The target is an AAA-ATPase-like domain-containing protein from Erysipelotrichales. Its site comprises two β-strands available for backbone pairing, a set of polar loops, and a largely hydrophobic face formed by helices.

Target sequence: MKRLPIGIEDFKELIEKEYYYVDKTMFIKNVLEEKVVLYTRPHRFGKTLNMSTLYYFFSIKQKENAYLFNGLNIMKRRDAVEHLNKYPVIMISLKEMKQTTFEKQLEMYSVFIRDIIRRNQELLESEQINAIDKELLTAYYMGTKNEVSLQTALKFLCECLQQHYHQNVILLIDE

Starting minibinder, 65 residues: MNVIIVASGYGPLFKEIIEVLKDDGLSSEEKKKRFEEIKKRYSKKKPRILLFIFDFIEEILTSNQ

Co-folded model of the target and the binder:
């Protein structure tokens, strides 16, 4: 008998440790159909697990984890399967941005931007990105508290990812 | 640039943005004005850093459609 997934928010952990899972993977098709999807479900009910599921399904970086979807309903749809692990994905957690002063918020945001680059270091050596942009990417990776630079950082990173992968970026925003 | 956005948990803000985006009766300039009004209301009660993310989302939404 499978355990109930109380407090389990990571899809890989849920599947690999064989927790009880009701197959709701067809929700992934909504992302492909609408380009902008907002989940306004009641507070804390399955939303973080859903974001984790989207990350594992769409991320180019998670091809070794494609087996997590074996036997699930989403894999029965060829129009969805062709999108499996085909997208650069950025995850943003707003709960990490709860610092009290703006100066501390900027410091935390700088760390967050650097972490995105650290997870996508292939951009730093990409033949698809011009030299000036690679210098800017390196400057972000080394750290900056410049407010204007940080304000435009996400746009710049998405542009770099799109240039490198020739694919739309999926932005996952979780509270 | 096309960016696919999936958001959860911050429903009141994103709900207002999505309602404006989906209102076919609004011109692009009217939608931009509504986004500024939404931004002003939330900036008084939310961590200022969230405006960086909101500004980016607004730009993507206006660039996509």
């Amino acid at each position: 008998m499978k355990r109930l997934p109380i407090g389990i928010e990571d899809f890989k952990e849920l599947i690999e440790k064989e927790y009880y899972y009701v197959d709701k993977t067809m929700f992934i098709k909504n992302v492909l159909e609408e380009k902008v999807v907002l989940y306004t479900r009641p507070h804390r009910f399955g939303k973080t697990l859903n974001m984790s599921t989207l990350y594992y399904f769409f991320s180019i970086k998670q091809k070794e984890n494609a087996y997590l979807f074996n036997g699930l309903n989403i894999m029965k749809r060829r129009d969805a399967v062709e999108h499996l692990n085909k997208y650069p994905v950025i995850m943003i957690s707003l709960k990490e941005m709860k610092q009290t002063t703006f100066e501390k918020q900027l410091e935390m945001y700088s760390v967050f931007i650097r972490d995105i680059i650290r997870r996508n270091q292939e951009l730093l050596e990409s033949e698809q990105i011009n030299a000036i942009d690679k210098e800017l990417l390196t400057a972000y990776y080394m750290g900056t508290k410049n407010e204007v630079s940080l304000q435009t950082a996400l746009k710049f990173l998405c542009e770099c990812l799109q240039q490198h992968y020739h694919q739309n970026v999926i932005l996952l925003i979780d509270e | 640039m096309n960016v696919i956005i999936v958001a959860s948990g911050y429903g009141p803000l994103f709900k207002e943005i999505i309602e404006v985006l989906k209102d076919d009766g609004l011109s692009s300039e009217e939608k931009k004005k509504r986004f500024e009004e939404i931004k002003k209301r939330y900036s008084k009660k939310k961590p200022r850093i969230l405006l960086f993310i909101f500004d980016f989302i607004e730009e993507i939404l206006t660039s996509n459609q």

The binder slots its strand between the target strands around Val37 and Leu171, rests its first helix alongside, and lays its third helix across the helical face. Structures and effects on binding alike are computed, so they are informed guesses rather than measurements. Each design is made from, and compared with, the best so far, called the reference.

The first design carries p.Ile4Lys/p.Asp55Tyr. In the binder's strand, Ile4 touches target Ile170, while Asp55 in the third helix has no steady partner. Relative to the reference, the pair weakens the predicted association. Lys4 adds hydrogen bonds to the target backbone at Val31, Leu32 and Glu34, and Tyr55 meets target Gln151, but the third helix loses packing against target Met97 and Ile173, which may outweigh those gains.

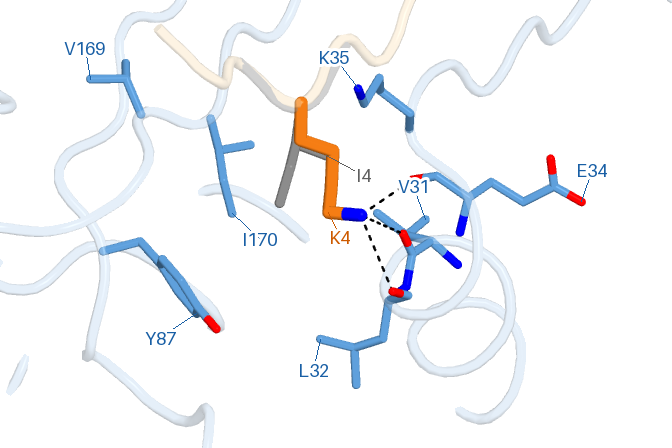
The p.Ile4Lys site, with the old side chain gray, the new one orange, and target residues including Val31, Leu32 and Glu34 blue. Only one of the repeated predictions is pictured each time, with dashes for its possible hydrogen bonds; a bond that most other predictions lack is treated as absent in the text.

In p.Gly11Thr/p.Ile18Tyr, the mutations replace a loop glycine with no steady contact and a first-helix isoleucine lying against target Val36 and Leu38. Together they preserve modelled binding, and the reference stays. Thr11 engages target Glu175 while Tyr18 keeps only Leu38, so gain and loss may cancel.

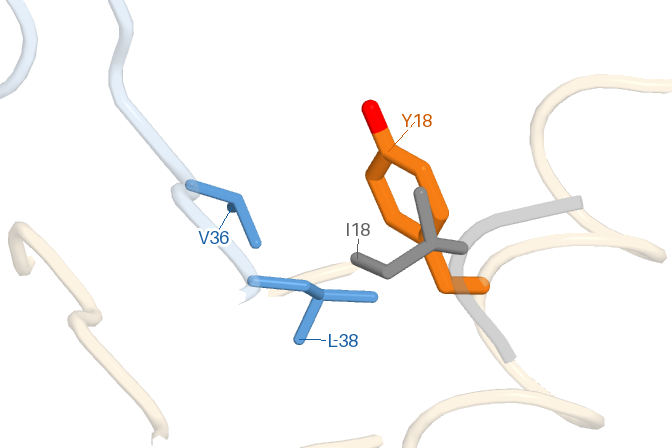
The p.Ile18Tyr site beside target Val36 and Leu38.

The pair p.Ile49Met/p.Phe52Thr alters the third helix, where both original residues touch target Leu106 and Tyr109, and Phe52 also reaches Phe102, Glu147, Leu150 and Gln151. Predicted binding is worse than that of the reference. Met49 still packs but loses the backbone hydrogen bond to target Gln105, and Thr52 retains only Gln151. A small polar side chain probably covers this face poorly.

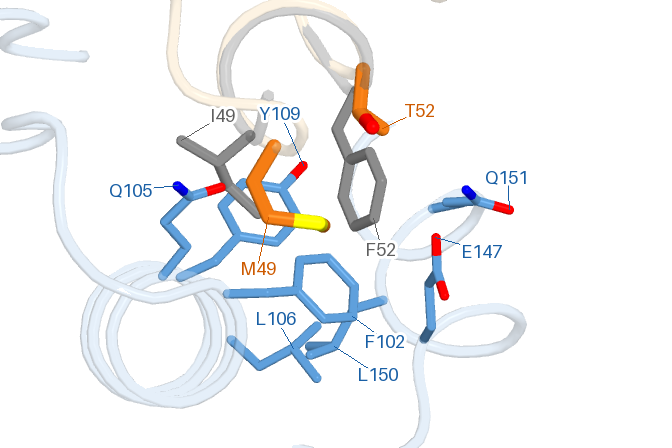
The p.Ile49Met/p.Phe52Thr sites with target Phe102, Gln105, Tyr109 and Gln151.

With p.Val6Tyr/p.Ile49Trp, aromatics replace binder Ile49 and Val6, a strand residue nestled among target Val31, Val37, Tyr39, Met51, Leu54 and Leu172. The combination is expected to hinder binding. Tyr6 adds target Phe27, whereas Trp49 trades target Leu106 for Leu94 and loses the Gln105 hydrogen bond. Either ring may be too bulky.

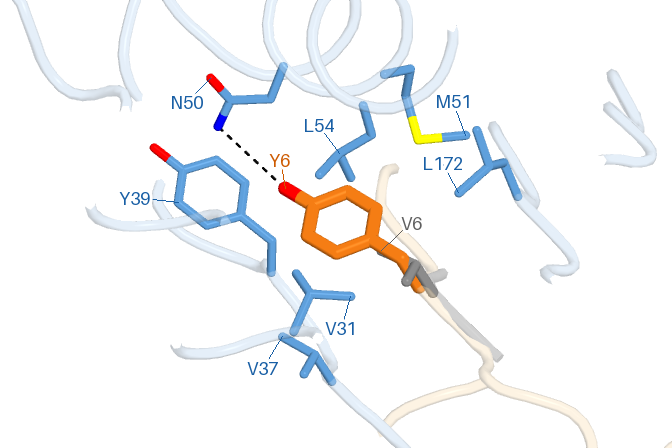
The p.Val6Tyr site among target Val31, Tyr39, Met51 and Leu172.

The design p.Phe52Leu/p.Phe56Leu changes Phe52 and its helical neighbour Phe56, which covers target Leu154, Lys155, Cys158 and Leu171. Modelled in the complex, it is seemingly a much weaker binder. Leu52 reaches only target Tyr109, Leu56 touches Gln151 and Leu154, and binder Arg48 loses its polar links. Hydrophobic character alone appears insufficient without the reach of the rings.

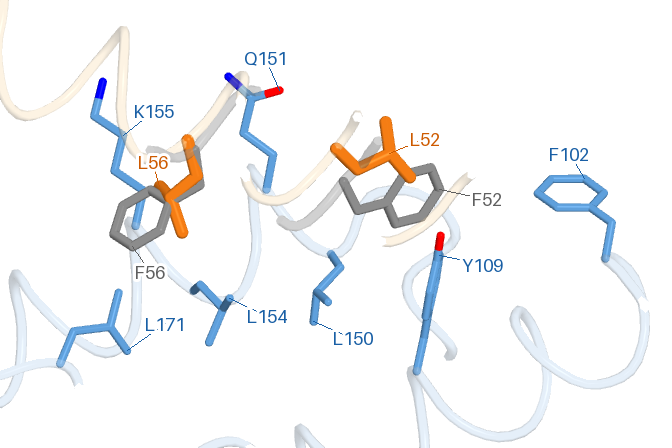
The p.Phe52Leu/p.Phe56Leu sites with target Tyr109, Gln151 and Leu154.

On its own, p.Phe56Gln removes the ring from that patch around target Leu154. It appears to leave computed binding unaffected and is not carried forward. Gln56 hydrogen-bonds to target Tyr109 and the backbone of Leu150 and Leu154, plausibly compensating for lost packing.

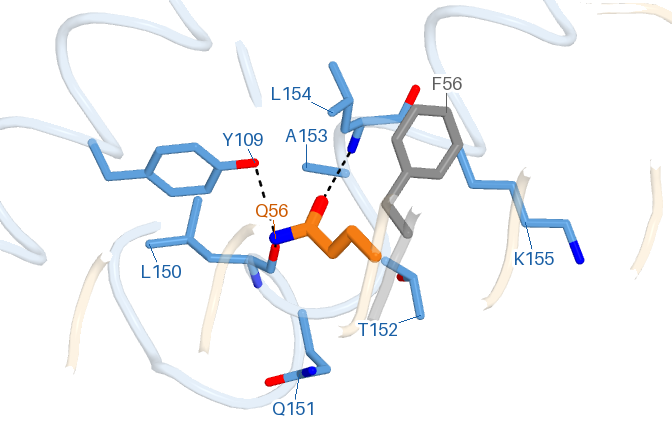
The p.Phe56Gln site with target Tyr109, Leu150 and Leu154.

In p.Ala7Leu/p.Leu61Tyr, the original alanine pairs through its backbone with target Val37 and Tyr39, and the third-helix leucine touches Val36. The mutations do not appreciably alter the predicted association, and the reference stands. Leu7 adds target Ile173 and Tyr61 adds Lys35, but binder Phe14 loses Ile173 and packing on target Met97 thins, suggesting a mere exchange of contacts.

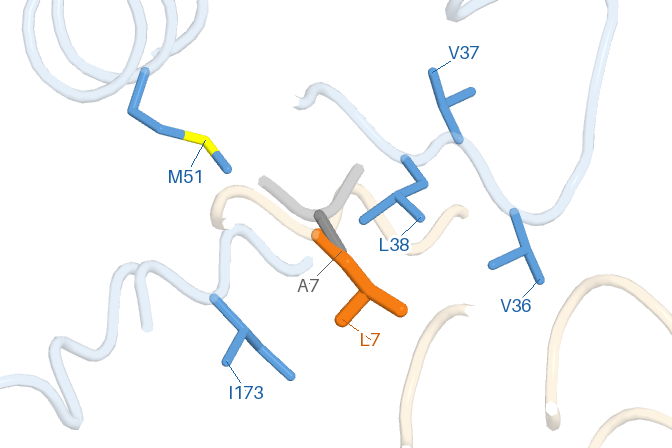
The p.Ala7Leu site near target Val37, Leu38 and Ile173.

At the strand's end, p.Ser8Gln/p.Gly9Ser replaces a serine that touches target Lys47 and hydrogen-bonds to Asp174, and a glycine that only grazes the site. Engineered into the reference, the pair tightens predicted binding and is carried forward. Gln8 keeps the Asp174 bond and reaches target Met51 and the Lys47 backbone. Ser9 pairs with the backbone of target Tyr39 and bonds to Glu175. The richer polar network probably helps, though neither mutation can be credited alone.

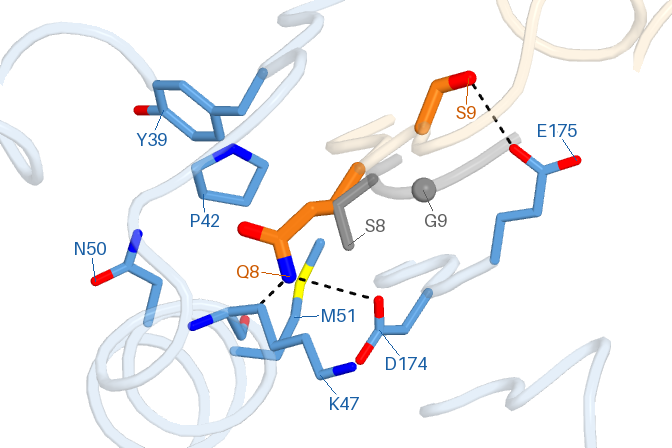
The p.Ser8Gln/p.Gly9Ser sites with target Tyr39, Lys47, Asp174 and Glu175.

The mutation p.Leu50Trp enlarges a third-helix residue resting on target Leu94 and Met97. Computed binding is better than that of the reference, which this design replaces. Trp50 lies against target Leu94 and Lys98 and hydrogen-bonds to the Leu94 backbone. Indole offers both a broad surface and an NH donor, which likely suits this loop.

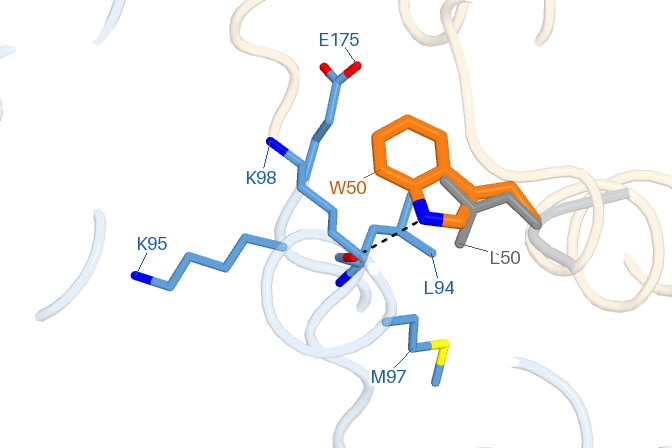
The p.Leu50Trp site beside target Leu94, Met97 and Lys98.

The pair p.Ile49Gly/p.Phe56Leu trims residues that touch target Gln105, Leu106 and Tyr109, and the Leu154 patch, respectively. It is predicted to hinder binding greatly. Gly49 keeps only its backbone bond to Gln105, and Leu56 has no steady contact. Besides the lost packing, glycine may destabilize the helix.

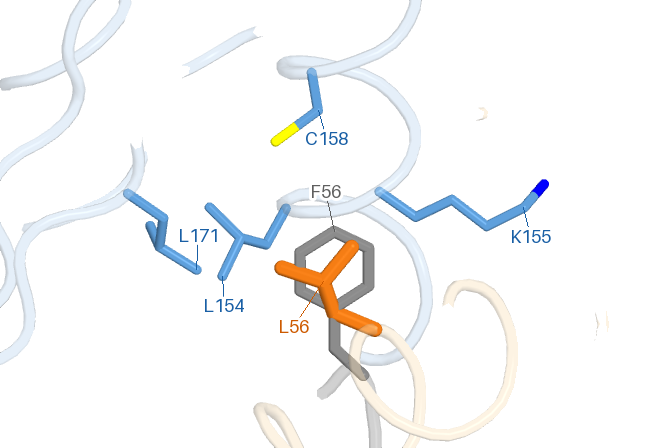
The p.Phe56Leu site with target Leu154, Lys155, Cys158 and Leu171.

With p.Trp50Val, a small branched side chain replaces the indole lying against target Leu94 and Lys98. The modelled variant is seemingly a far weaker binder. Val50 touches only target Met97 and lacks a side-chain donor. The order of tryptophan, then leucine, then valine suggests that reaching Leu94 matters.

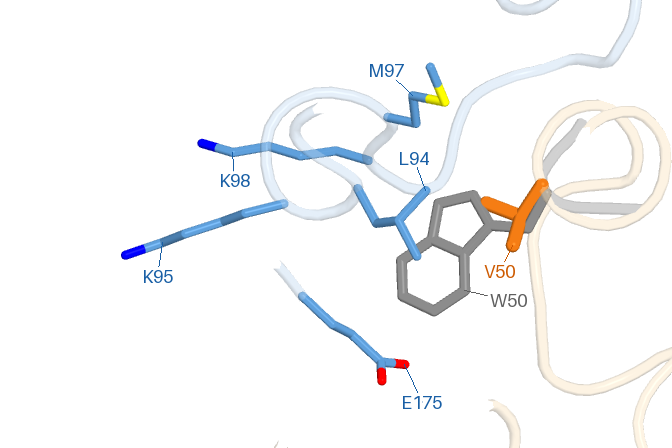
The p.Trp50Val site beside target Leu94, Met97 and Lys98.

The design p.Val3Ile/p.Ile4Lys changes a loop valine that only brushes the target and the strand isoleucine beside target Ile170. It appears to enhance modelled binding and becomes the reference. Ile3 packs against target Cys158 and Val169, and Lys4 again bonds to the backbone of Val31, Leu32 and Glu34. Since Lys4 also occurs in the unfavorable first design, the difference presumably lies in its partner mutation or the changed background.

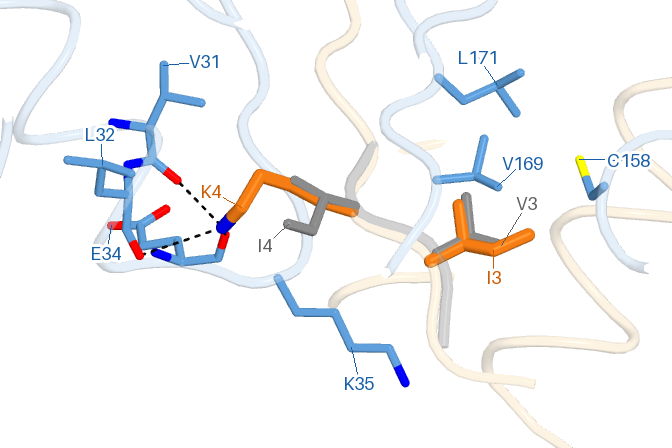
The p.Val3Ile/p.Ile4Lys sites with target Val31, Glu34, Cys158 and Val169.

In p.Phe52Tyr/p.Phe56Leu, the rings replaced are those on target Tyr109 and Leu154, respectively. Relative to the reference, the predicted association weakens. Tyr52 keeps the same partners, while Leu56 loses target Cys158. That loss, or the cost of burying a hydroxyl, could be responsible.

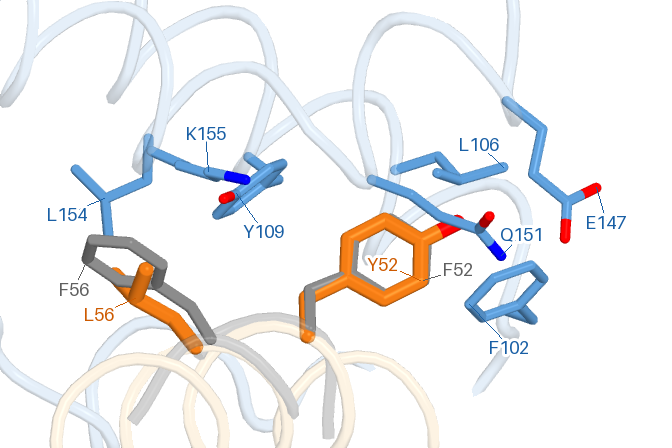
The p.Phe52Tyr/p.Phe56Leu sites with target Phe102, Tyr109, Leu154 and Lys155.

The pair p.Arg48Val/p.Phe52Tyr alters two third-helix residues touching target Phe102, with Arg48 also bonding through its backbone to Gln105. It loosens computed binding markedly. Val48 retains both contacts, but Tyr52 bonds to target Glu147 and gives up Phe102, Leu106 and Leu150. The hydroxyl may draw the ring from its hydrophobic seat, although its effect is not isolated.

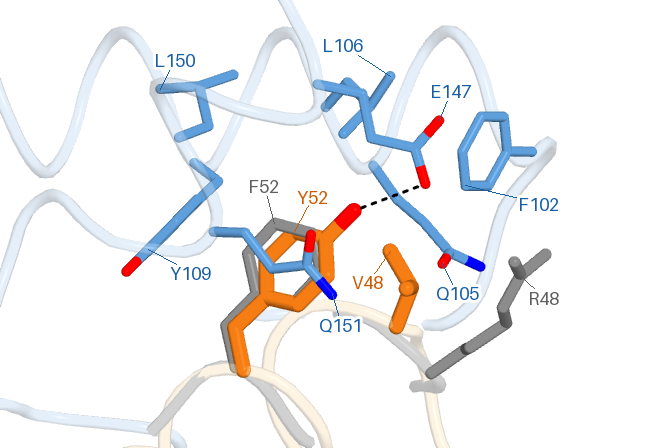
The p.Arg48Val/p.Phe52Tyr sites with target Phe102, Gln105 and Glu147.

The design p.Ser28Lys/p.Arg48Val combines the same arginine replacement with a change in the second helix, where Ser28 has no steady target contact. Predicted binding is far worse than that of the reference. Lys28 gains no partner and Val48 keeps target Phe102 and Gln105, so local contacts do not explain the result, though binder Gly11 and Phe14 lose contacts elsewhere. Val48, shared with the previous design and a poor helix former, is the likelier cause.

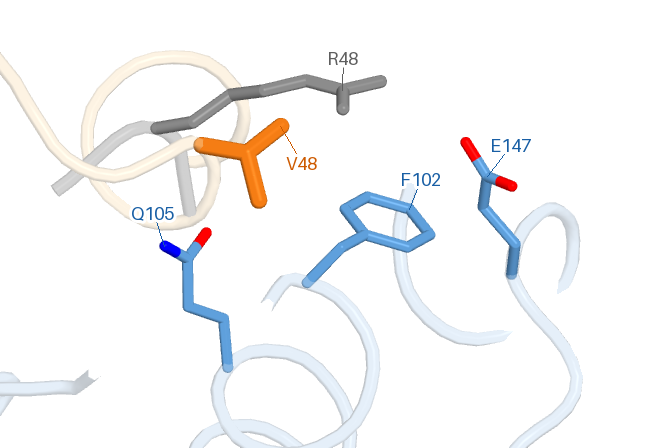
The p.Arg48Val site with target Phe102, Gln105 and Glu147.

The mutation p.Tyr10Glu replaces a loop tyrosine that lies against target Arg41, His43, Lys47 and Glu175 and hydrogen-bonds to Asp174 and the Lys47 backbone. It is expected to hinder binding. Glu10 touches target Pro42 and forms a salt bridge with Lys47, apparently too little to replace the ring's packing and hydrogen bonds.

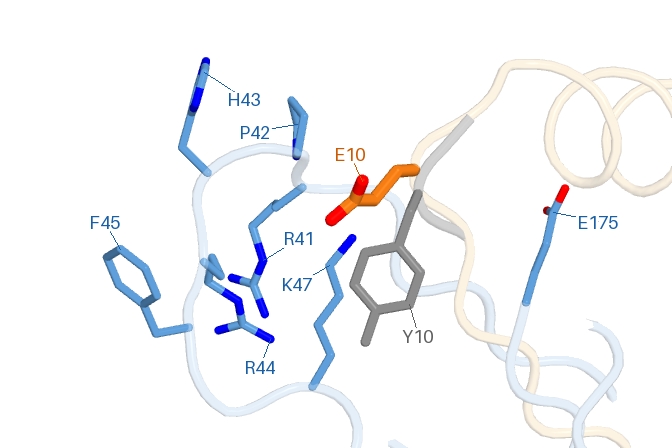
The p.Tyr10Glu site with target Arg41, Pro42, His43 and Lys47.

The best design overall carries p.Val3Ile/p.Ile4Lys/p.Ser8Gln/p.Gly9Ser/p.Leu50Trp. It is predicted to bind far better than the starting design, and its interface is modelled with confidence.

Final sequence: MNIKIVAQSYGPLFKEIIEVLKDDGLSSEEKKKRFEEIKKRYSKKKPRIWLFIFDFIEEILTSNQ

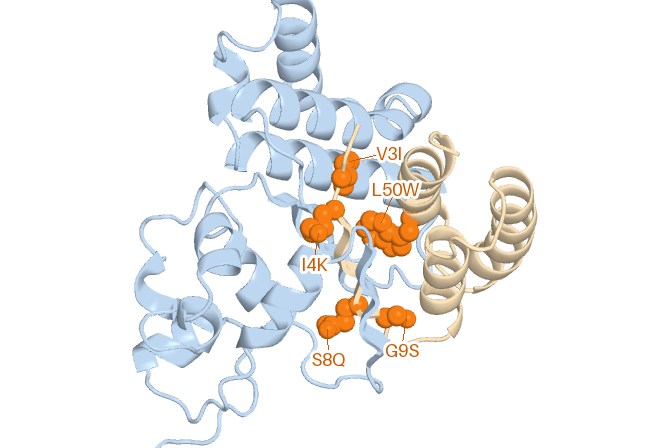
The whole final complex, with the target pale blue, the binder pale orange, and side chains that differ from the start as orange spheres.

For this target, the predictions favor a binder whose strand, residues 4 to 9, pairs with target strands on both sides and keeps a compact hydrophobic side chain at position 6. Ile3 with Lys4 suits one end of that strand, and hydrogen-bonding Gln8 with Ser9 suits the other, followed by tyrosine rather than glutamate at 10. On the binder's third helix, they favor tryptophan at 50 against the target's Leu94 loop, with Arg48, Ile49 and Phe52 retained. Position 56 accepts either phenylalanine or a hydrogen-bonding glutamine.

The predictions argue against valine at binder position 50. On the less certain evidence of paired mutations, they also disfavor valine at 48, tyrosine at 6, leucine at 56, and the replacements tried for Ile49 and Phe52. New contacts seem to bring little when they displace existing packing.